User: The target is a bacterial HicB family antitoxin from a type II toxin-antitoxin system, possibly a single domain of it.

Target sequence: MLTYKAMYKFLDEGVHGEVLDFPGTITFAETLEKTRKSLSAALVDMAETNLQNGESLPQPNPTITDPESDLEEPIYLLLNATPHIQIIPDLATS

Starting nanobody: EVQLLESGGGEVQPGGSLRLSCAASGFDFNAGYMSWYRQAPGKQREWVSTITNAGNTNYAESVKGRFTISRDNAKNTLYLQMSSLRAEDTAVYYCAAILQRGGRRRYDRYWGQGTLVTVKP

In silico complex, binder last:
């Protein structure tokens, strides 16, 4: 389980959500709760794409912050293929 | 400077289809992400859809299954394919770019001028 940092910004039209330490992992939905759910799904999709392509995941940065955020909170990456997965990131050790 | 130019709006019968385009310039099209919004007369602007440079998409519930967002990075162009149009889809549709500024910061939303879609009864 990896822990990343979610940010949310409340706008008149809905809620922007982004994983600050996983670039490109973003969503926008009508409410905070819908945005939270969509962002969690997007995080899984982005991570699975990286792993399927043999790419490493971005390094979590627990100190990352964005002054434009209205709310920041932990977001957890749970991959569904843990002890029996056959995907191993190539040369991820260095 | 960021410039966004929407086109493809027009009049259509209920159940019809339209494809909107948004030509983008003045920024790295691959560095930001793009959205469609719409505003009907007398209503607040509402979010319609978002696509990232990686191709992840999200849709408002009111348009899921009927609208498809896409992008062509070679042409710096965002699209919205609209199908099964209804009277409530009548609105001015806006393209928006959300840019992550260098270093630490600032998410600025940039807007096009809008293109009108009218679904006639």
């Amino acid at each position: 389980m990896l822990t990343y940092k979610a940010m949310y910004k409340f706008l008149d039209e809905g809620v922007h959500g982004e994983v600050l330490d996983f670039p490109g992992t973003i969503t926008f939905a009508e409410t905070l709760e819908k945005t939270r759910k969509s962002l969690s799904a997007a995080l899984v999709d982005m991570a699975e794409t990286n792993l399927q392509n043999g790419e490493s995941l971005p390094q979590p940065n627990p100190t990352i912050t964005d002054p434009e955020s209205d709310l920041e909170e932990p977001i957890y990456l749970l991959l569904n293929a843990t002890p029996h997965i056959q995907i191993i990131p190539d040369l991820a050790t260095s | 400077e960021v410039q966004l130019l929407e086109s493809g709006g027009g009049e259509v019968q209920p159940g019809g289809s339209l494809r909107l385009s948004c030509a983008a310039s003045g920024f790295d099209f691959n560095a930001g992400y793009m959205s469609w919004y719409r505003q009907a007369p007398g209503k607040q602007r509402e979010w319609v859809s978002t696509i990232t440079n990686a191709g992840n998409t999200n849709y408002a519930e009111s348009v899921k299954g009927r609208f498809t967002i896409s992008r062509d990075n070679a042409k710096n162009t965002l699209y919205l394919q609209m199908s099964s149009l209804r009277a409530e889809d009548t609105a001015v549709y806006y393209c928006a770019a959300i840019l992550q500024r260098g270093g630490r910061r600032r998410y600025d939303r940039y807007w096009g001028q809008g293109t009108l879609v009218t679904v006639k009864p």

Where does the nanobody sit?

Advisor: It is modelled against target strands carrying H16, I26 and F28, reaching helix residue M46 and the acidic loop residues E13, D66 and E68. Numbering is sequential along each chain, not an antibody scheme. Every structure and outcome here is computed rather than measured. Each variant is made from and compared with the baseline, the best design so far.

User: Binder Y33, in CDR1, hydrogen-bonds to target H16 and rests against H16 and I26. Does Y33E raise, lower or preserve binding?

Advisor: It lowers predicted binding, and the variant has no reliable placement. Glutamate probably cannot replace the ring's packing.

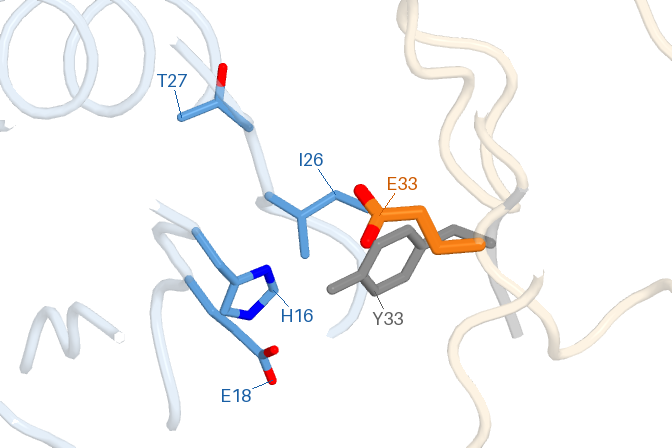
Y33E overlaid on the baseline pose, with the old side chain gray, the new one orange and target H16, E18, I26 and T27 blue. These views use one predicted model apiece and draw its polar contacts as dashes; only those that persist from model to model count as bonds in the text.

User: Binder N58, in CDR2, hydrogen-bonds to the backbone of target F28, while R106, in CDR3, has no steady contact. What is expected of N58F+R106D?

Advisor: Binding is expected to be impaired, with the pose uncertain. Phenylalanine's side chain cannot make that bond, and aspartate may repel the target's acidic loop; either could be responsible.

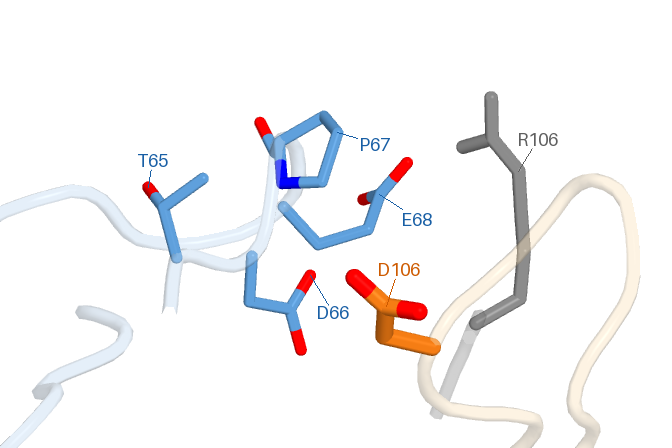
R106D overlaid on the baseline pose, near target D66 and E68.

User: Binder N56, in CDR2, grazes target D45. Is Y33H+N56D, which also changes the ring against target H16, an improvement?

Advisor: No, it is a large predicted step backward, without a dependable pose. Histidine may pack less well and aspartate may repel D45, but their effects cannot be separated.

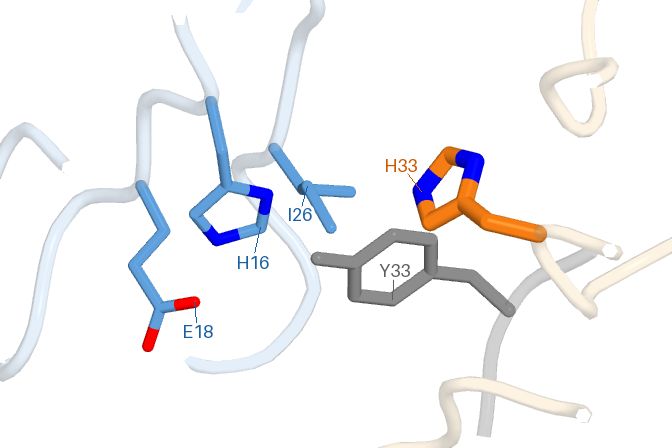
Y33H with target H16, E18 and I26.

User: Binder R105, in CDR3, forms salt bridges with target D66 and E68. What does R105I+R106K do to binding?

Advisor: It is predicted to lower it. The new contacts are unresolved, but isoleucine cannot form salt bridges, a plausible cost. R106K may also contribute.

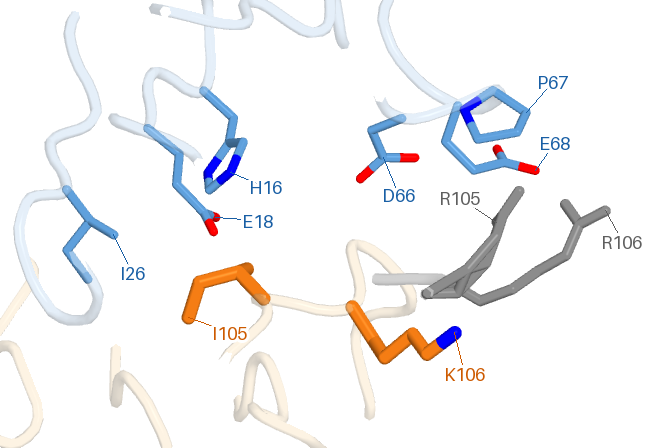
R105I+R106K overlaid on the baseline pose, near target D66, P67 and E68.

User: What is the outlook for N58T+R105S, which changes the binder's partners for target F28, D66 and E68?

Advisor: Predicted binding falls below the baseline's, with no settled placement. Threonine may be too short to reach the F28 backbone, and serine lacks arginine's charge.

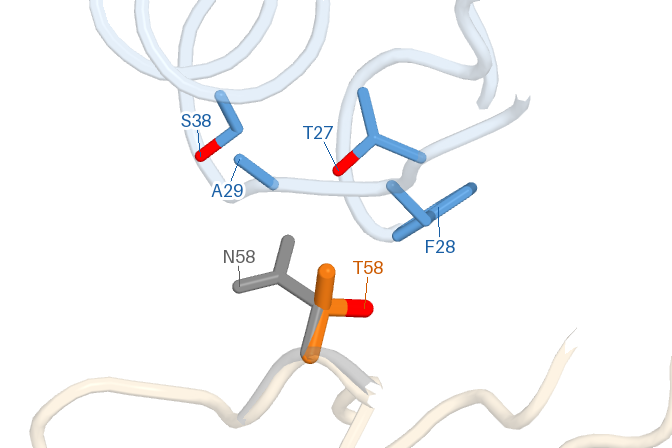
N58T overlaid on the baseline pose, near target T27, F28 and S38.

User: Binder Y107, in CDR3, lies against target M7. Does N58F+Y107F improve on the baseline?

Advisor: No, it is predicted to be worse and cannot be placed reliably. Y107F keeps the ring, so suspicion falls on losing N58's hydrogen bond, though the missing hydroxyl could matter too.

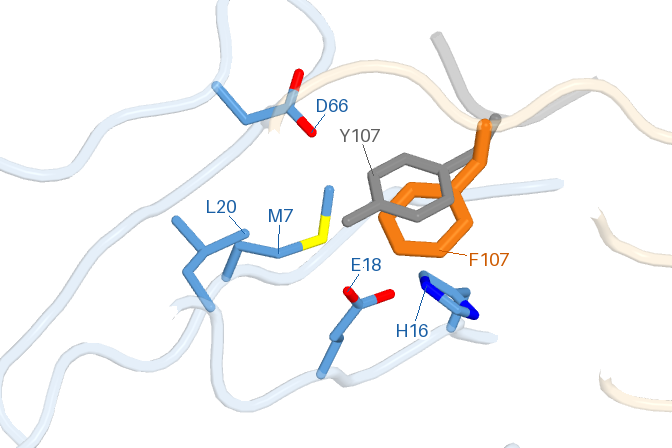
Y107F overlaid on the baseline pose, near target M7, H16 and E18.

User: Does R105K alone, at the salt bridges to target D66 and E68, raise, lower or preserve binding?

Advisor: It lowers computed binding, leaving the pose in doubt. Lysine keeps the charge, which suggests that arginine's reach or its forked hydrogen-bonding group matters in this baseline.

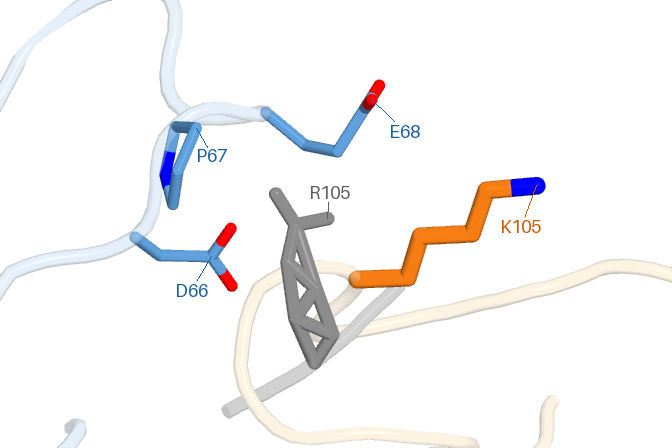
R105K overlaid on the baseline pose, near target D66 and E68.

User: What is expected when Y33W replaces the tyrosine against target H16 and I26?

Advisor: Binding is expected to suffer, and no clear pose emerges. Being aromatic is apparently not enough; tryptophan may be too bulky, and it lacks the hydroxyl.

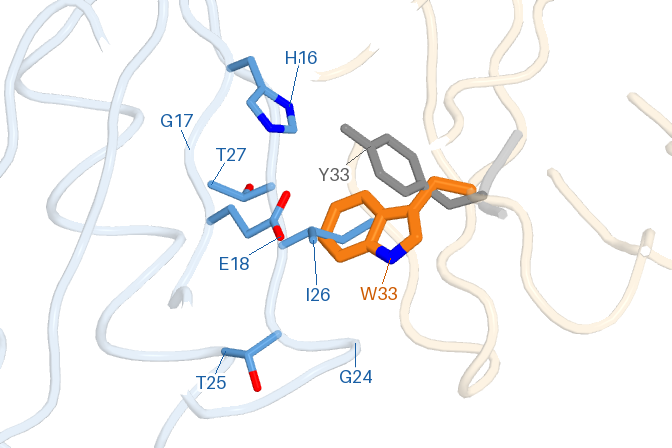
Y33W overlaid on the baseline pose, near target H16, E18 and I26.

User: Is Y33F+R105K, altering the contacts with target H16 and the D66 loop, an improvement?

Advisor: No, a predicted step backward, with unresolved contacts. Phenylalanine cannot hydrogen-bond to H16, but R105K is unfavorable alone, so the hydroxyl's value is not isolated.

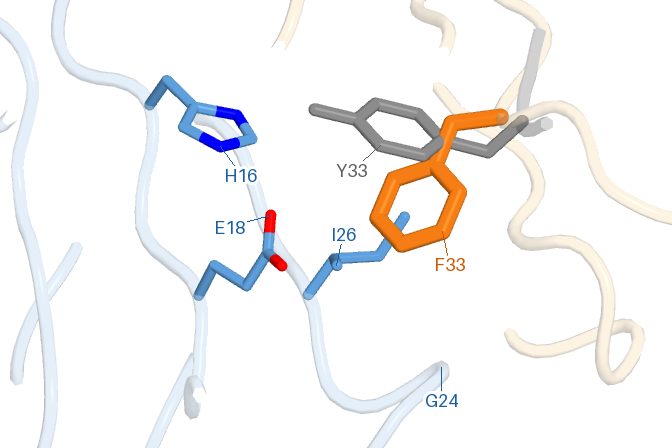
Y33F overlaid on the baseline pose, near target H16 and I26.

User: Binder R109, in CDR3, forms a salt bridge with target E13. How does N58F+R109K affect binding?

Advisor: It lowers modelled binding and gives no trustworthy pose. Lysine may pair less well with E13, or losing N58's bond to the target backbone may explain the drop.

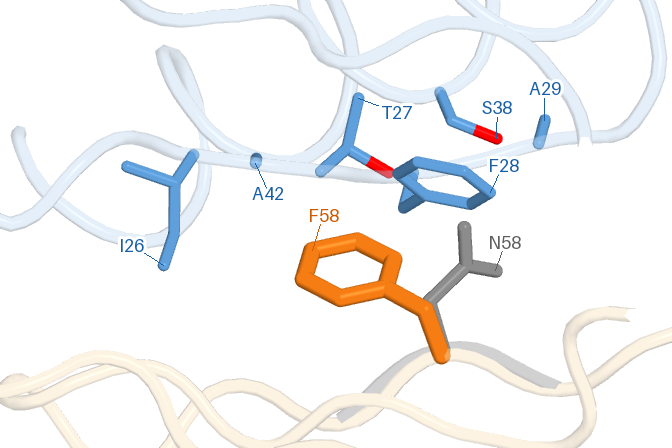
N58F overlaid on the baseline pose, near target T27, F28 and S38.

User: What is the expected outcome of R106K+R109Y, replacing one arginine without a steady partner and one paired with target E13?

Advisor: Likely worse than the baseline. The placement is uncertain, but tyrosine cannot supply the positive charge that E13 seems to favor. R106K's share is unknown.

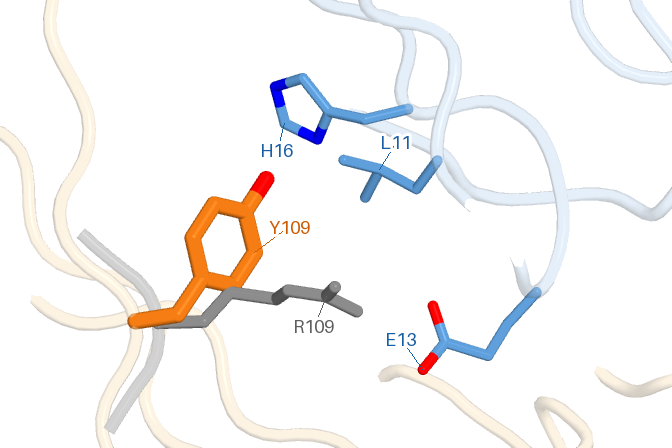
R109Y overlaid on the baseline pose, near target L11, E13 and H16.

User: Binder T52, in CDR2, only brushes target I26. Is T52W an improvement?

Advisor: No, it is predicted to be a setback, with no convincing pose. A light contact need not mean spare room, and tryptophan may crowd the target strand.

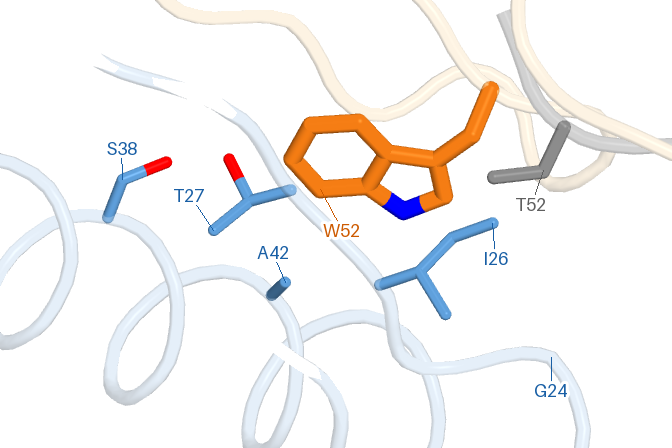
T52W with target I26, T27, S38 and A42.

User: Does T52K+N58Y, at the contacts with target I26 and F28, raise, lower or preserve binding?

Advisor: It lowers it in the prediction, and the contacts cannot be assigned. Both side chains grow, so crowding along that strand is one possible cause.

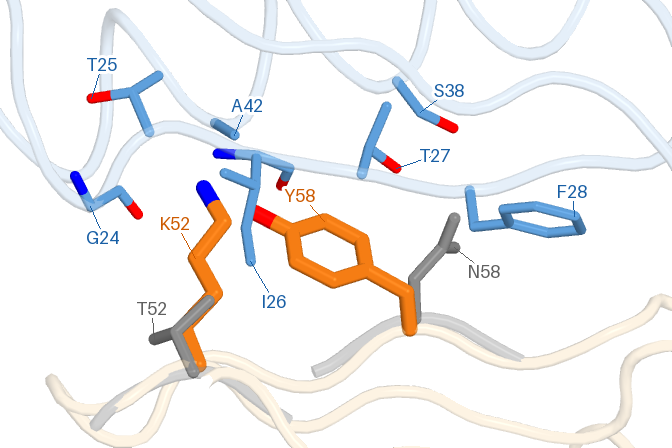
T52K+N58Y overlaid on the baseline pose, near target I26, T27 and F28.

User: How is N58F+Y107N expected to fare, changing the residues that meet target F28 and M7?

Advisor: Binding is predicted to be impaired, without a well-defined pose. Losing the bond to the F28 backbone, the ring against M7, or both could account for it.

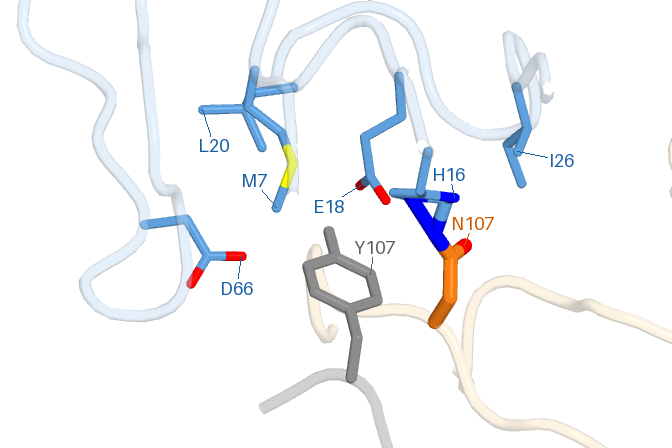
Y107N with target M7, H16, E18 and L20.

User: Binder T50, in CDR2, makes marginal contact with target F28. Is Y33T+T50Y better than the baseline?

Advisor: No, it is computed to be worse, and its placement is unclear. A ring at binder position 50 apparently fails to offset the one removed from beside target H16, and may itself clash.

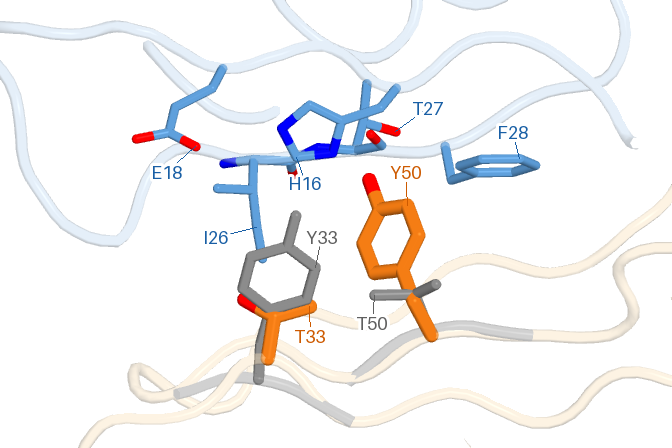
Y33T+T50Y overlaid on the baseline pose, near target H16, I26 and F28.

User: What does Y107K+R109Y, at the contacts with target M7 and E13, do to binding?

Advisor: It is predicted to lower it, with no reliable pose. CDR3 keeps its net charge and a tyrosine, suggesting that where these groups sit matters.

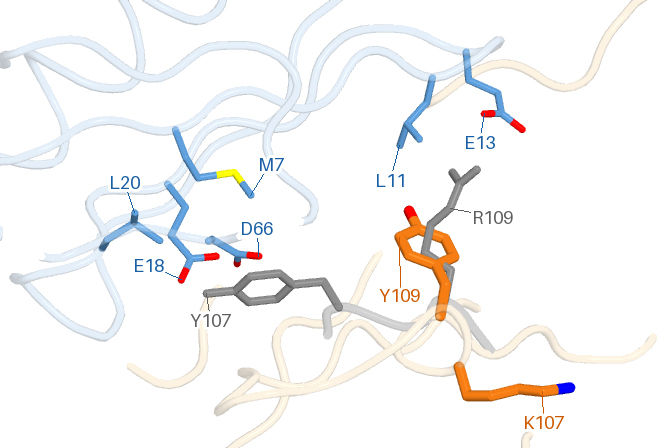
Y107K+R109Y overlaid on the baseline pose, near target M7, E13 and E18.

User: Binder A54, in CDR2, touches target M46, while I98, in CDR3, has no steady contact. What is expected of A54Y+I98T?

Advisor: Binding is expected to improve, and both substitutions enter the baseline. Y54 lies against target D45, M46 and T49, and binder T50 now presses on target F28. T98 still lacks a steady partner. Broader coverage of the helix may explain the gain, but an indirect effect of I98T cannot be excluded.

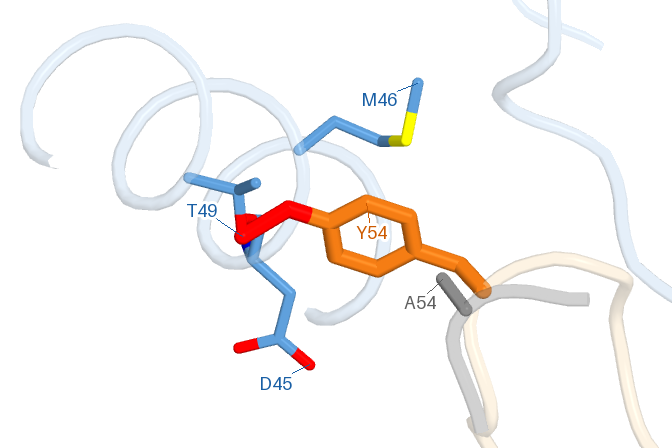
A54Y, with the old binder overlaid on the new pose, near target D45, M46 and T49.

User: Is Y54V, replacing that tyrosine against target D45, M46 and T49, an improvement on the new baseline?

Advisor: Yes, a predicted improvement, and it is carried forward. Valine keeps contact with target D45 and M46 and exchanges T49 for A42. A compact, branched hydrophobic side chain probably nestles against this helix better than a long ring.

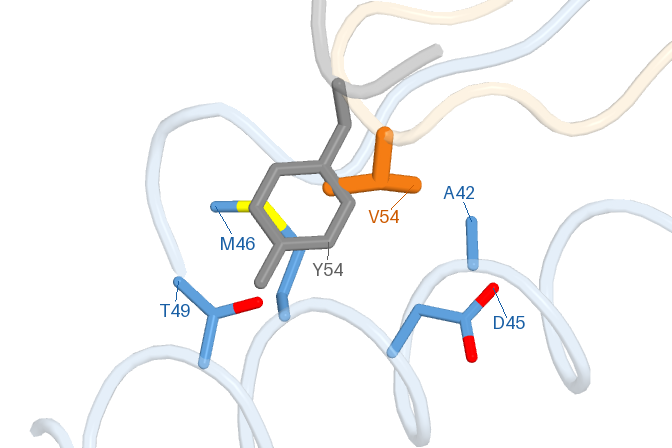
Y54V with target A42, D45, M46 and T49.

User: Which design is best overall?

Advisor: The one carrying A54V+I98T. Its predicted binding is far better than the start's, with moderate confidence in the interface.

Its sequence: EVQLLESGGGEVQPGGSLRLSCAASGFDFNAGYMSWYRQAPGKQREWVSTITNVGNTNYAESVKGRFTISRDNAKNTLYLQMSSLRAEDTAVYYCAATLQRGGRRRYDRYWGQGTLVTVKP

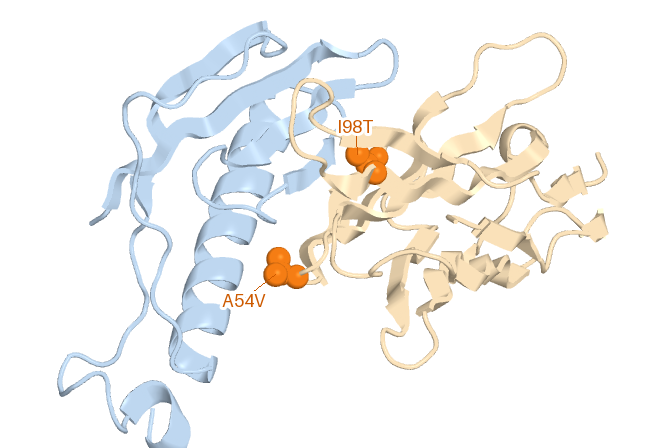
The final complex, with the target pale blue, the binder pale orange and side chains that differ from the start as orange spheres.

User: What does this target want from a binder?

Advisor: The predictions favor an aromatic center, with binder Y33 against target H16 and I26, and framework W47 against target F28 and A29. At binder position 54 they prefer compact valine to tyrosine against the helix. T98 accompanies it, but is never assessed alone.

Nearby, they favor small polar side chains. In the final model, binder T50 and T52 touch target F28 and T27 respectively, N56 hydrogen-bonds to target D45, and N58 to target T27, S38 and the F28 backbone. Of these four, only T52 is ever changed alone.

Around the edge, they favor complementary charges: binder R45 and R109 with target E13, binder E61 with target K34, and arginine near target D66. R105 supplies that last bridge at the start and R106 in the final model, which argues for keeping both.

The predictions disfavor replacing Y33, putting bulk at binder position 52, and treating lysine as equivalent to R105. Less directly, paired substitutions caution against replacing N58, Y107 or R109, or placing acidic side chains opposite the target's own.